# Antibody swaps at the interface with a DUF469 family protein

The target was a DUF469 family protein from Pseudomonadota.

Target sequence: MAKQRSRRLRKKLYTGEFVVLGFEFSCTLAMESETEIDALVESFTAFIEDRNLLLGGGVNSTSFGGFVVAAGRYDSPSEDDRAAVQKWLSEQAKCSDVVVSELADINQSE

Starting Fv, with heavy (HC) and light (LC) chains each numbered sequentially: VH: QVQLVQSGAEVKKPGASVKVSCKASGYTFTGNFINWVRQAPGQGLEWMGWIFLNFGTTDYAQKVQGRVTMTADTSTSTAYMDLRSLRSDDTAVYYCARVVYDPEYALTLVWGQGTTVTVSS VL: DIVMTQTPLSLSVTPGQPASISCKSSQSLRRSIGFGNLYWYLQKPGQPPQLLIYEISNRASGVPDRFSGSGSGTDFTLKISRVEAEDVGIYYCMQGFFGHLTFGQGTKVEIK

Predicted structure:
Amino acid sequence: MAKQRSRRLRKKLYTGEFVVLGFEFSCTLAMESETEIDALVESFTAFIEDRNLLLGGGVNSTSFGGFVVAAGRYDSPSEDDRAAVQKWLSEQAKCSDVVVSELADINQSE
Amino acid sequence: QVQLVQSGAEVKKPGASVKVSCKASGYTFTGNFINWVRQAPGQGLEWMGWIFLNFGTTDYAQKVQGRVTMTADTSTSTAYMDLRSLRSDDTAVYYCARVVYDPEYALTLVWGQGTTVTVSS
Amino acid sequence: DIVMTQTPLSLSVTPGQPASISCKSSQSLRRSIGFGNLYWYLQKPGQPPQLLIYEISNRASGVPDRFSGSGSGTDFTLKISRVEAEDVGIYYCMQGFFGHLTFGQGTKVEIK
Repeated sequence: MAKQRSRRLRKKLYTGEFVVLGFEFSCTLAMESETEIDALVESFTAFIEDRNLLLGGGVNSTSFGGFVVAAGRYDSPSEDDRAAVQKWLSEQAKCSDVVVSELADINQSE
Repeated sequence: QVQLVQSGAEVKKPGASVKVSCKASGYTFTGNFINWVRQAPGQGLEWMGWIFLNFGTTDYAQKVQGRVTMTADTSTSTAYMDLRSLRSDDTAVYYCARVVYDPEYALTLVWGQGTTVTVSS
Repeated sequence: DIVMTQTPLSLSVTPGQPASISCKSSQSLRRSIGFGNLYWYLQKPGQPPQLLIYEISNRASGVPDRFSGSGSGTDFTLKISRVEAEDVGIYYCMQGFFGHLTFGQGTKVEIK
């Protein structure tokens, strides 16, 4: 059996049980005011919070994009979370061209 | 480890353009936000804008709107900030800063080393 | 955009004495959005900013326990219990809303 790295080294390198996955999203917006943008962001943030997720990203009048990670330390979003985000964004009247990426290791170098 | 390496110092005349590069290593470049922040001599930090690399989405600070273009080349993991119609008050150190998620520290910024741009006649 | 206001803009401190820096935001900061909580950075001459405190009160790796952050709502404070020579530099509070980073004006800390 090959020697496994120590827990401390696995934590430092983000491997084994410390792998953290995340996913990205984007959509096209047809926003006509900052008030509409603020309302979208407030609603989406509440939706993300209810799923115990964290949200980072950027928004302007024509684009909304970002990434999603789990709120729990060393937790990852699920495929159900991806599906929920896809559905939520697709249901917004002013969102189109919704894209949600596959889960990916947020700490893995190329 | 995430590292950001910026292009070298530039000396420009008023009315010229400058393009600063910011090369990322140690992370998949795609799916990240790159911020550009500048600091004039003796002044504080001033946000210039961001780019979301996967989709080319950008937003710019009002002060530089119309003069700045932020782009990226995901094949080389390099972000660019192009500032046109330079004025003497654009003299500053220009930083790129990548948003990263760290399981220990939540969201943080990793900063490039800075690029000095001097605009003088 | 949210405006971040730091006071004081300059501190001259005898070594070993405490220092306190205030940062006030124009709106309450939001925990769940990216950089929506308050961050503190130290910038030493010729260097990019380095993280001291993330999310109001959590010290970054390698930051001595003489640094502490506190606050809520719109009012935030960075304290240094005993200022040392290595603490000189300019301190910035920061927050961000979907990548729109906003910094305080900076507080220059010097040793007398």

All structures and changes in binding described here were computed, not measured.

## The light-chain loops and the heavy-chain aromatics

With LC G34L/F98Y, predicted affinity rose, and this mutant became the parent, the base for further swaps. LC L34 kept the glycine's backbone hydrogen bond to target L55 and added a side chain against L54, L55, G56 and F67. LC Y98 touched fewer residues than the phenylalanine had, but hydrogen-bonded to target D38 and the V59 backbone. Added hydrophobic burial, the new bonds or both may have helped.

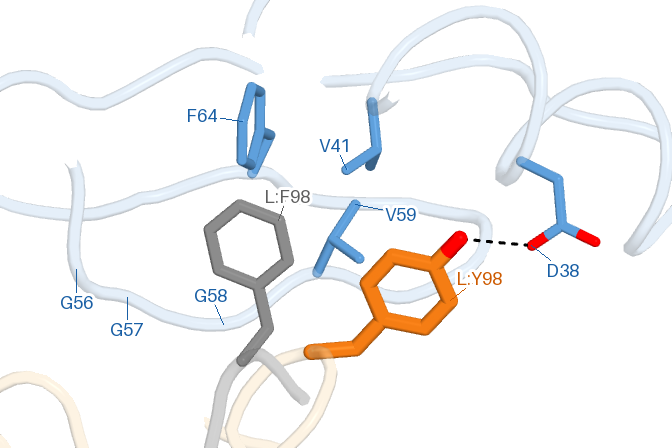
LC F98Y near target D38, V41 and V59, with the old side chain gray, the new one orange and target residues blue. Throughout, dashed lines are the polar contacts of just the one model drawn; a bond that most other predictions lack is treated as absent in the text.

HC F55W/P103N was predicted to impair binding and was dropped. HC F55 had lain across target E24, F25, S26 and V99, whereas tryptophan reached only the last two, perhaps because the larger ring fitted poorly. HC N103 stayed on target Y14 and traded V20 for a hydrogen bond to N107. Either swap could have been responsible.

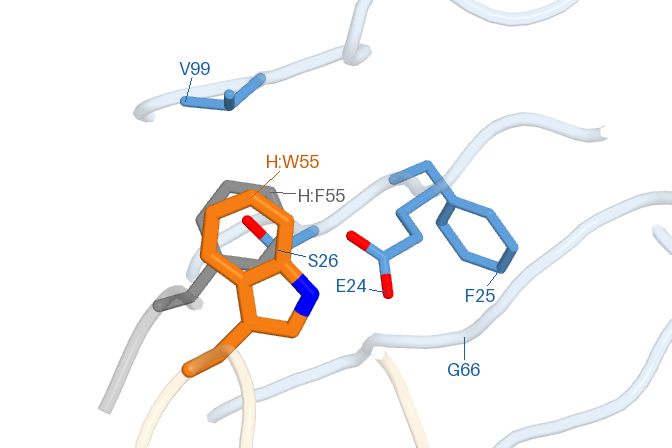
HC F55W beside target E24, F25, S26 and V99.

HC T30I with LC F35L left predicted affinity about level, so the parent stayed. HC T30 had only grazed target E24, and isoleucine rested against target I106 instead, a hydrophobic pairing with no evident benefit here. LC position 35 made no lasting target contact with either side chain.

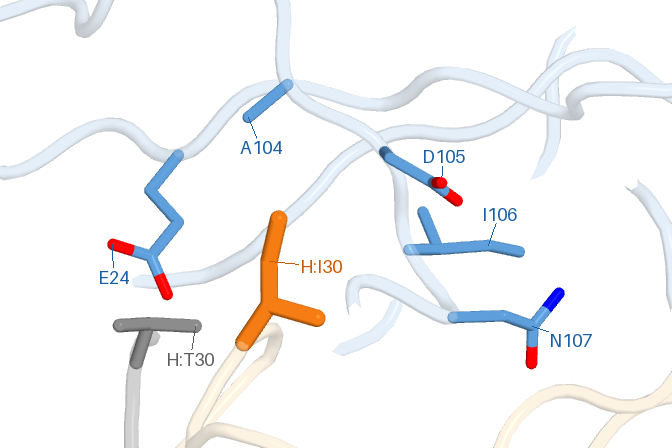
HC T30I near target E24 and I106, with the old binder laid onto the new pose.

HC R98P with LC Y98N made little difference to predicted binding and was not kept. HC position 98 had no stable target contact before or after. LC N98 gave up the tyrosine's packing and its bond to target D38, but held the backbone bond to V59. New contacts elsewhere, including a backbone bond from HC F29 to target I106, may have compensated.

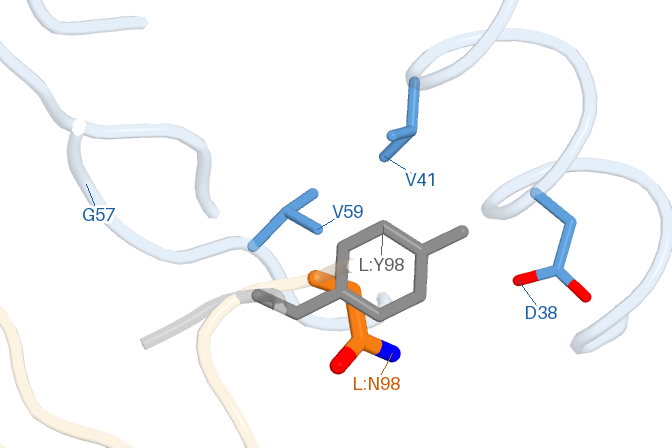
LC Y98N beside target D38, V41 and V59.

For HC F33L with LC Y98L, predicted binding was weaker, and the parent was retained. HC F33 had covered target G57, G58, G65 and G66, while leucine reached only G57. Glycines leave a strand's backbone exposed, offering a flat surface that suits an aromatic ring. LC L98 touched only target V41 and lost both hydrogen bonds, so it may have shared the blame.

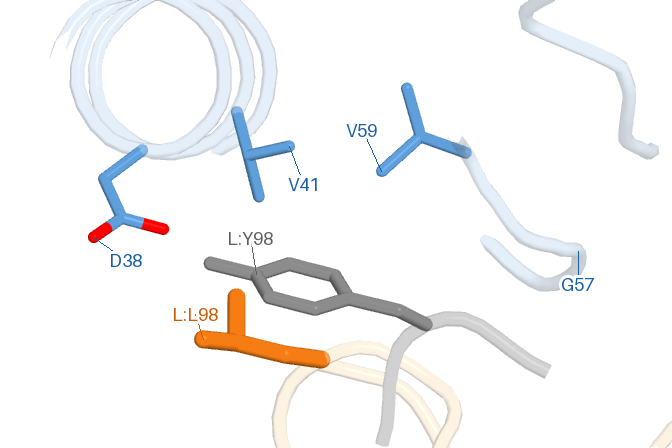
LC Y98L with target D38, V41, G57 and V59.

## CDR-H3 and the target's helix

The mutant combining HC P103S and LC S32R had roughly the parent's predicted affinity and was set aside. HC S103 still met target Y14 but no longer V20. LC R32 lost the serine's hydrogen bond to target E49 and formed no steady salt bridge, despite the opposite charges. Neither lost contact seemed essential.

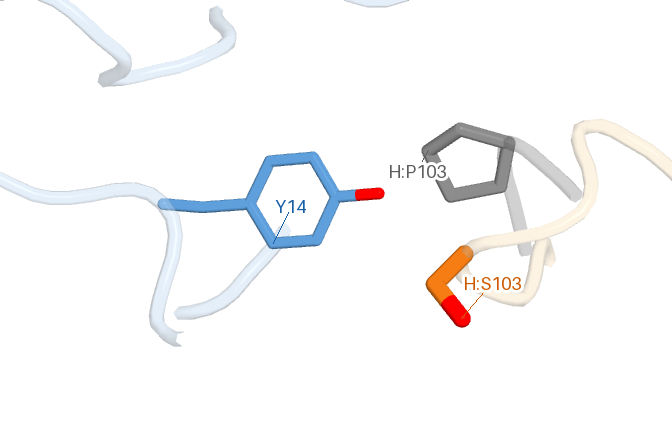
HC P103S beside target Y14, with the old binder superposed on the new pose.

Pairing HC T30I with LC Y98F left predicted binding essentially unchanged, and the parent stood. HC I30 now lay against target G22, F23, E24 and I106, far more than threonine had reached. LC F98 lacked the hydroxyl that had bonded to target D38 and kept only the V41 contact. A gain and a loss may have cancelled, or both may have been small.

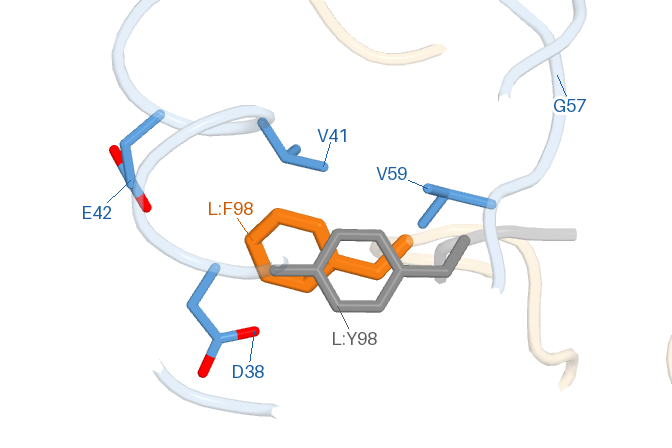
LC Y98F near target D38, V41 and V59.

LC S32N/F35L was expected neither to enhance nor to reduce affinity appreciably, and was not adopted. LC N32 exchanged the hydrogen bond to target E49 for bonds to the backbone of L53 and L55, while LC position 35 again had no steady partner. Polar groups must shed water to pair up, which may explain why an extra bond brought no net gain.

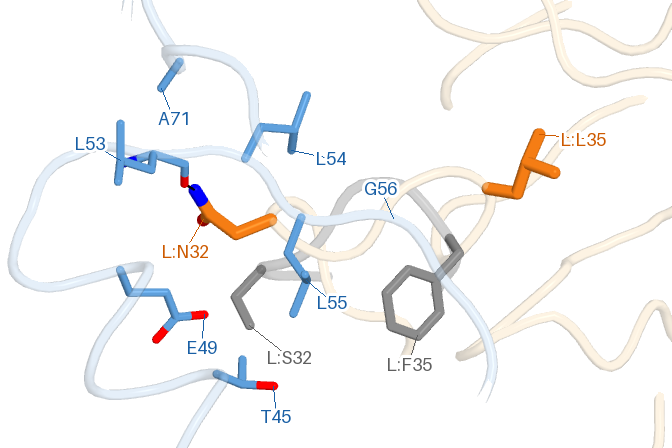
LC S32N/F35L near target E49, L53, L54 and L55.

Predicted affinity fell with HC Y101E/E104D, which was discarded. HC Y101 had rested on target V69, and glutamate instead placed a charge against the hydrophobic I106. The shorter HC D104 lost the salt bridge to target R73 and merely brushed Y14. Both changes were plausible costs, but neither was tested alone.

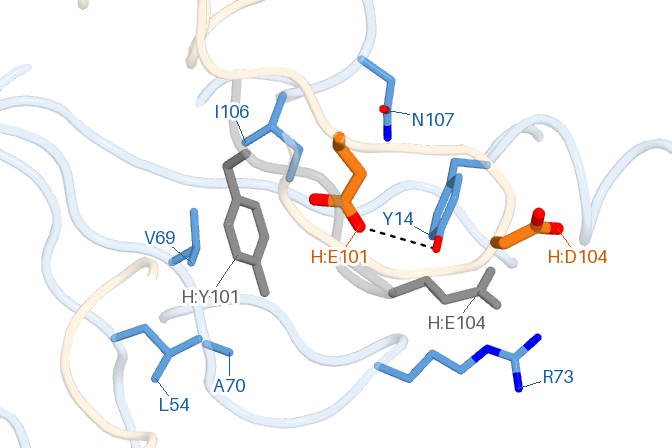
HC Y101E/E104D among target Y14, V69, R73 and I106.

## The face of the target's sheet

HC T30I/T57N was predicted to improve binding and became the new parent. In place of the threonine's glancing contact, HC I30 nestled among target G22, F23, E24, F67 and I106. HC N57 kept the contact with target S63, and its longer, amide-tipped side chain added a hydrogen bond to S26. T30I had brought no net gain in two earlier pairings, so the benefit may have come from N57 or from the combination.

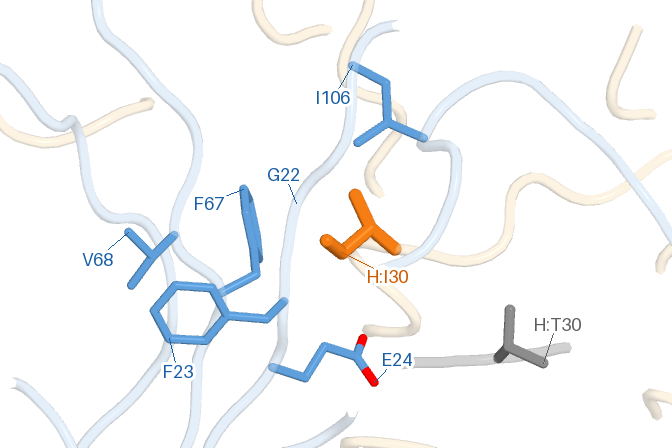
HC T30I among target G22, F23, E24, F67 and I106, with the old binder laid onto the new pose.

HC N54S with LC I33P gave stronger predicted binding, and both swaps joined the parent. HC S54 preserved the hydrogen bond to target E24. LC I33 had only skimmed target V41, T45 and L55, whereas proline sat against V41. Its neighbour LC L34 gained contact with target V41 and a backbone bond to G57. Proline restricts the backbone and may have favored a better-fitting loop, although its effect was not separated from the serine's.

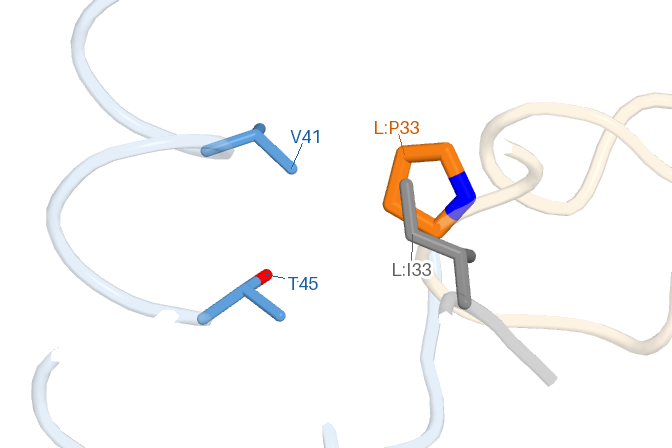
LC I33P beside target V41 and T45, with the old binder overlaid on the new pose.

LC L34E/G99Y was expected to reduce affinity and was not carried forward. In the parent, LC L34 lay among target V41, L55, G57, G58, V59 and F64. Glutamate lost all of this, including the backbone bond to G57, probably because burying a charge in so nonpolar a site is costly. LC Y99 reached target I37 and V59, where glycine had hardly touched the target, but this did not rescue the mutant.

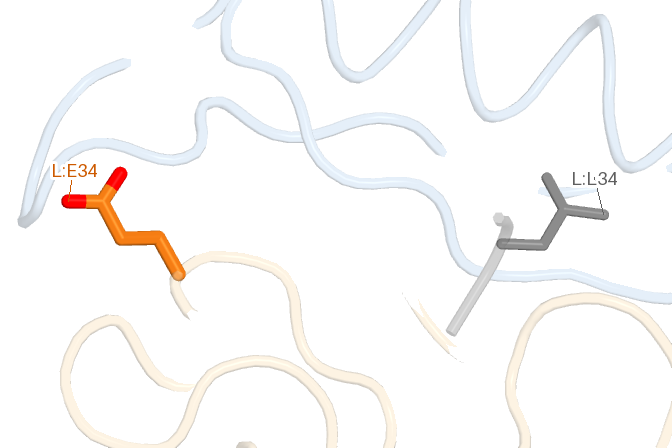
LC L34E, with the old binder laid onto the new pose and no target residue close enough to draw.

With HC F29M/F33D, predicted affinity fell sharply, leaving the parent in place. HC M29 lost the phenylalanine's contact with target Q108 and only brushed I106 and N107. HC D33 scarcely reached target G57, where the ring had covered the glycine patch. As with the earlier leucine, uncovering that patch was a likely cost, perhaps compounded here by the charge and the second lost ring.

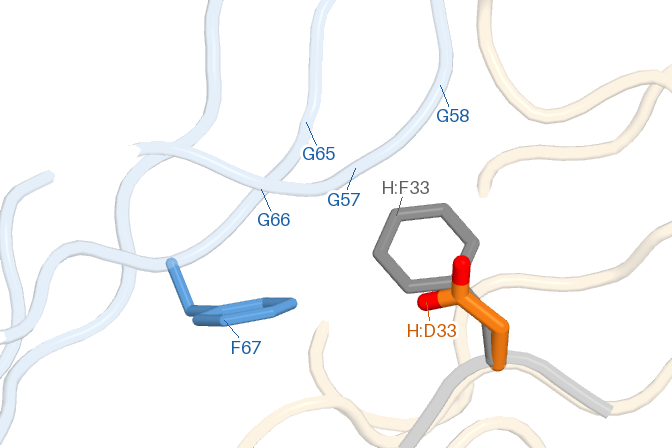
HC F33D at target G57, G58, G65, G66 and F67.

HC W50S/F55Q weakened predicted binding, and neither swap was kept. HC S50 lost the tryptophan's contact with target G58, and HC F33 slipped off that glycine too. HC Q55 hydrogen-bonded to target S26 but gave up E24, F25 and V99, while HC N57 lost its own bond to S26. The polar replacements apparently could not make up for the aromatic packing.

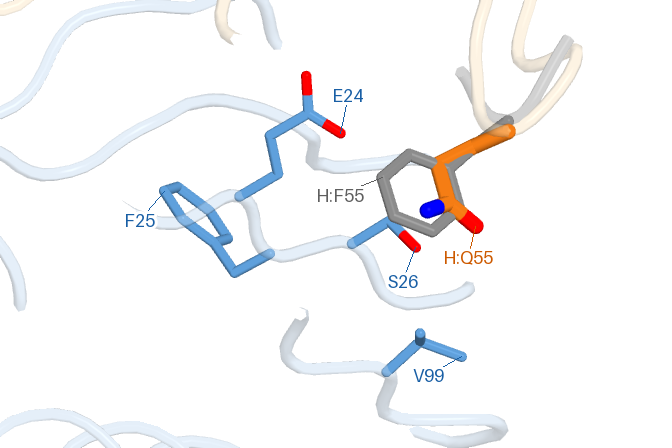
HC F55Q beside target E24, F25, S26 and V99.

## The whole interface

The best design carried HC T30I/N54S/T57N and LC I33P/G34L/F98Y, and its predicted binding was far stronger than the starting Fv's.

Final sequence: VH: QVQLVQSGAEVKKPGASVKVSCKASGYTFIGNFINWVRQAPGQGLEWMGWIFLSFGNTDYAQKVQGRVTMTADTSTSTAYMDLRSLRSDDTAVYYCARVVYDPEYALTLVWGQGTTVTVSS VL: DIVMTQTPLSLSVTPGQPASISCKSSQSLRRSPLFGNLYWYLQKPGQPPQLLIYEISNRASGVPDRFSGSGSGTDFTLKISRVEAEDVGIYYCMQGFYGHLTFGQGTKVEIK

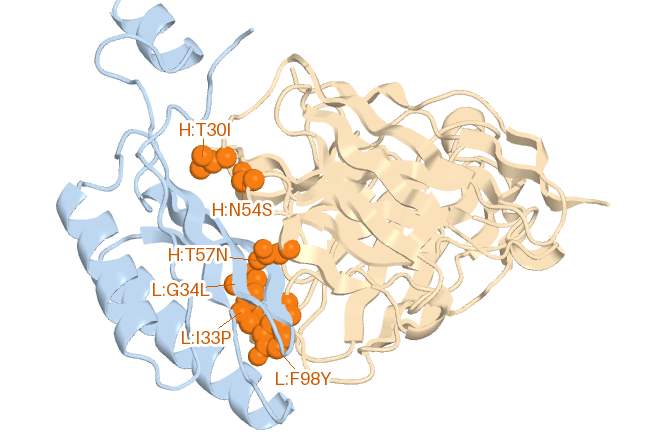
The final complex, with the target pale blue, the binder pale orange and side chains that differ from the start as orange spheres.

Since swaps came in pairs, preferences at single positions remained inferences. The predictions favored aromatic cover of the target's glycine-rich strands by HC F33, W50 and F52, with HC F55 alongside. They also favored nonpolar side chains on either flank: LC P33 and L34 near target V41, and HC I30 near target F67 and I106.

Around this core, the favored polar pairings were HC S54 with target E24, HC N57 with target S26, and HC E104 with target R73. LC Y98 bonded to target D38, though mutants with asparagine or phenylalanine there held level. The changes to avoid, by these predictions, were acidic residues at HC 33, HC 101 or LC 34, shrinking HC F33 or W50, replacing HC F55 with a bulkier or polar residue, and shortening HC E104.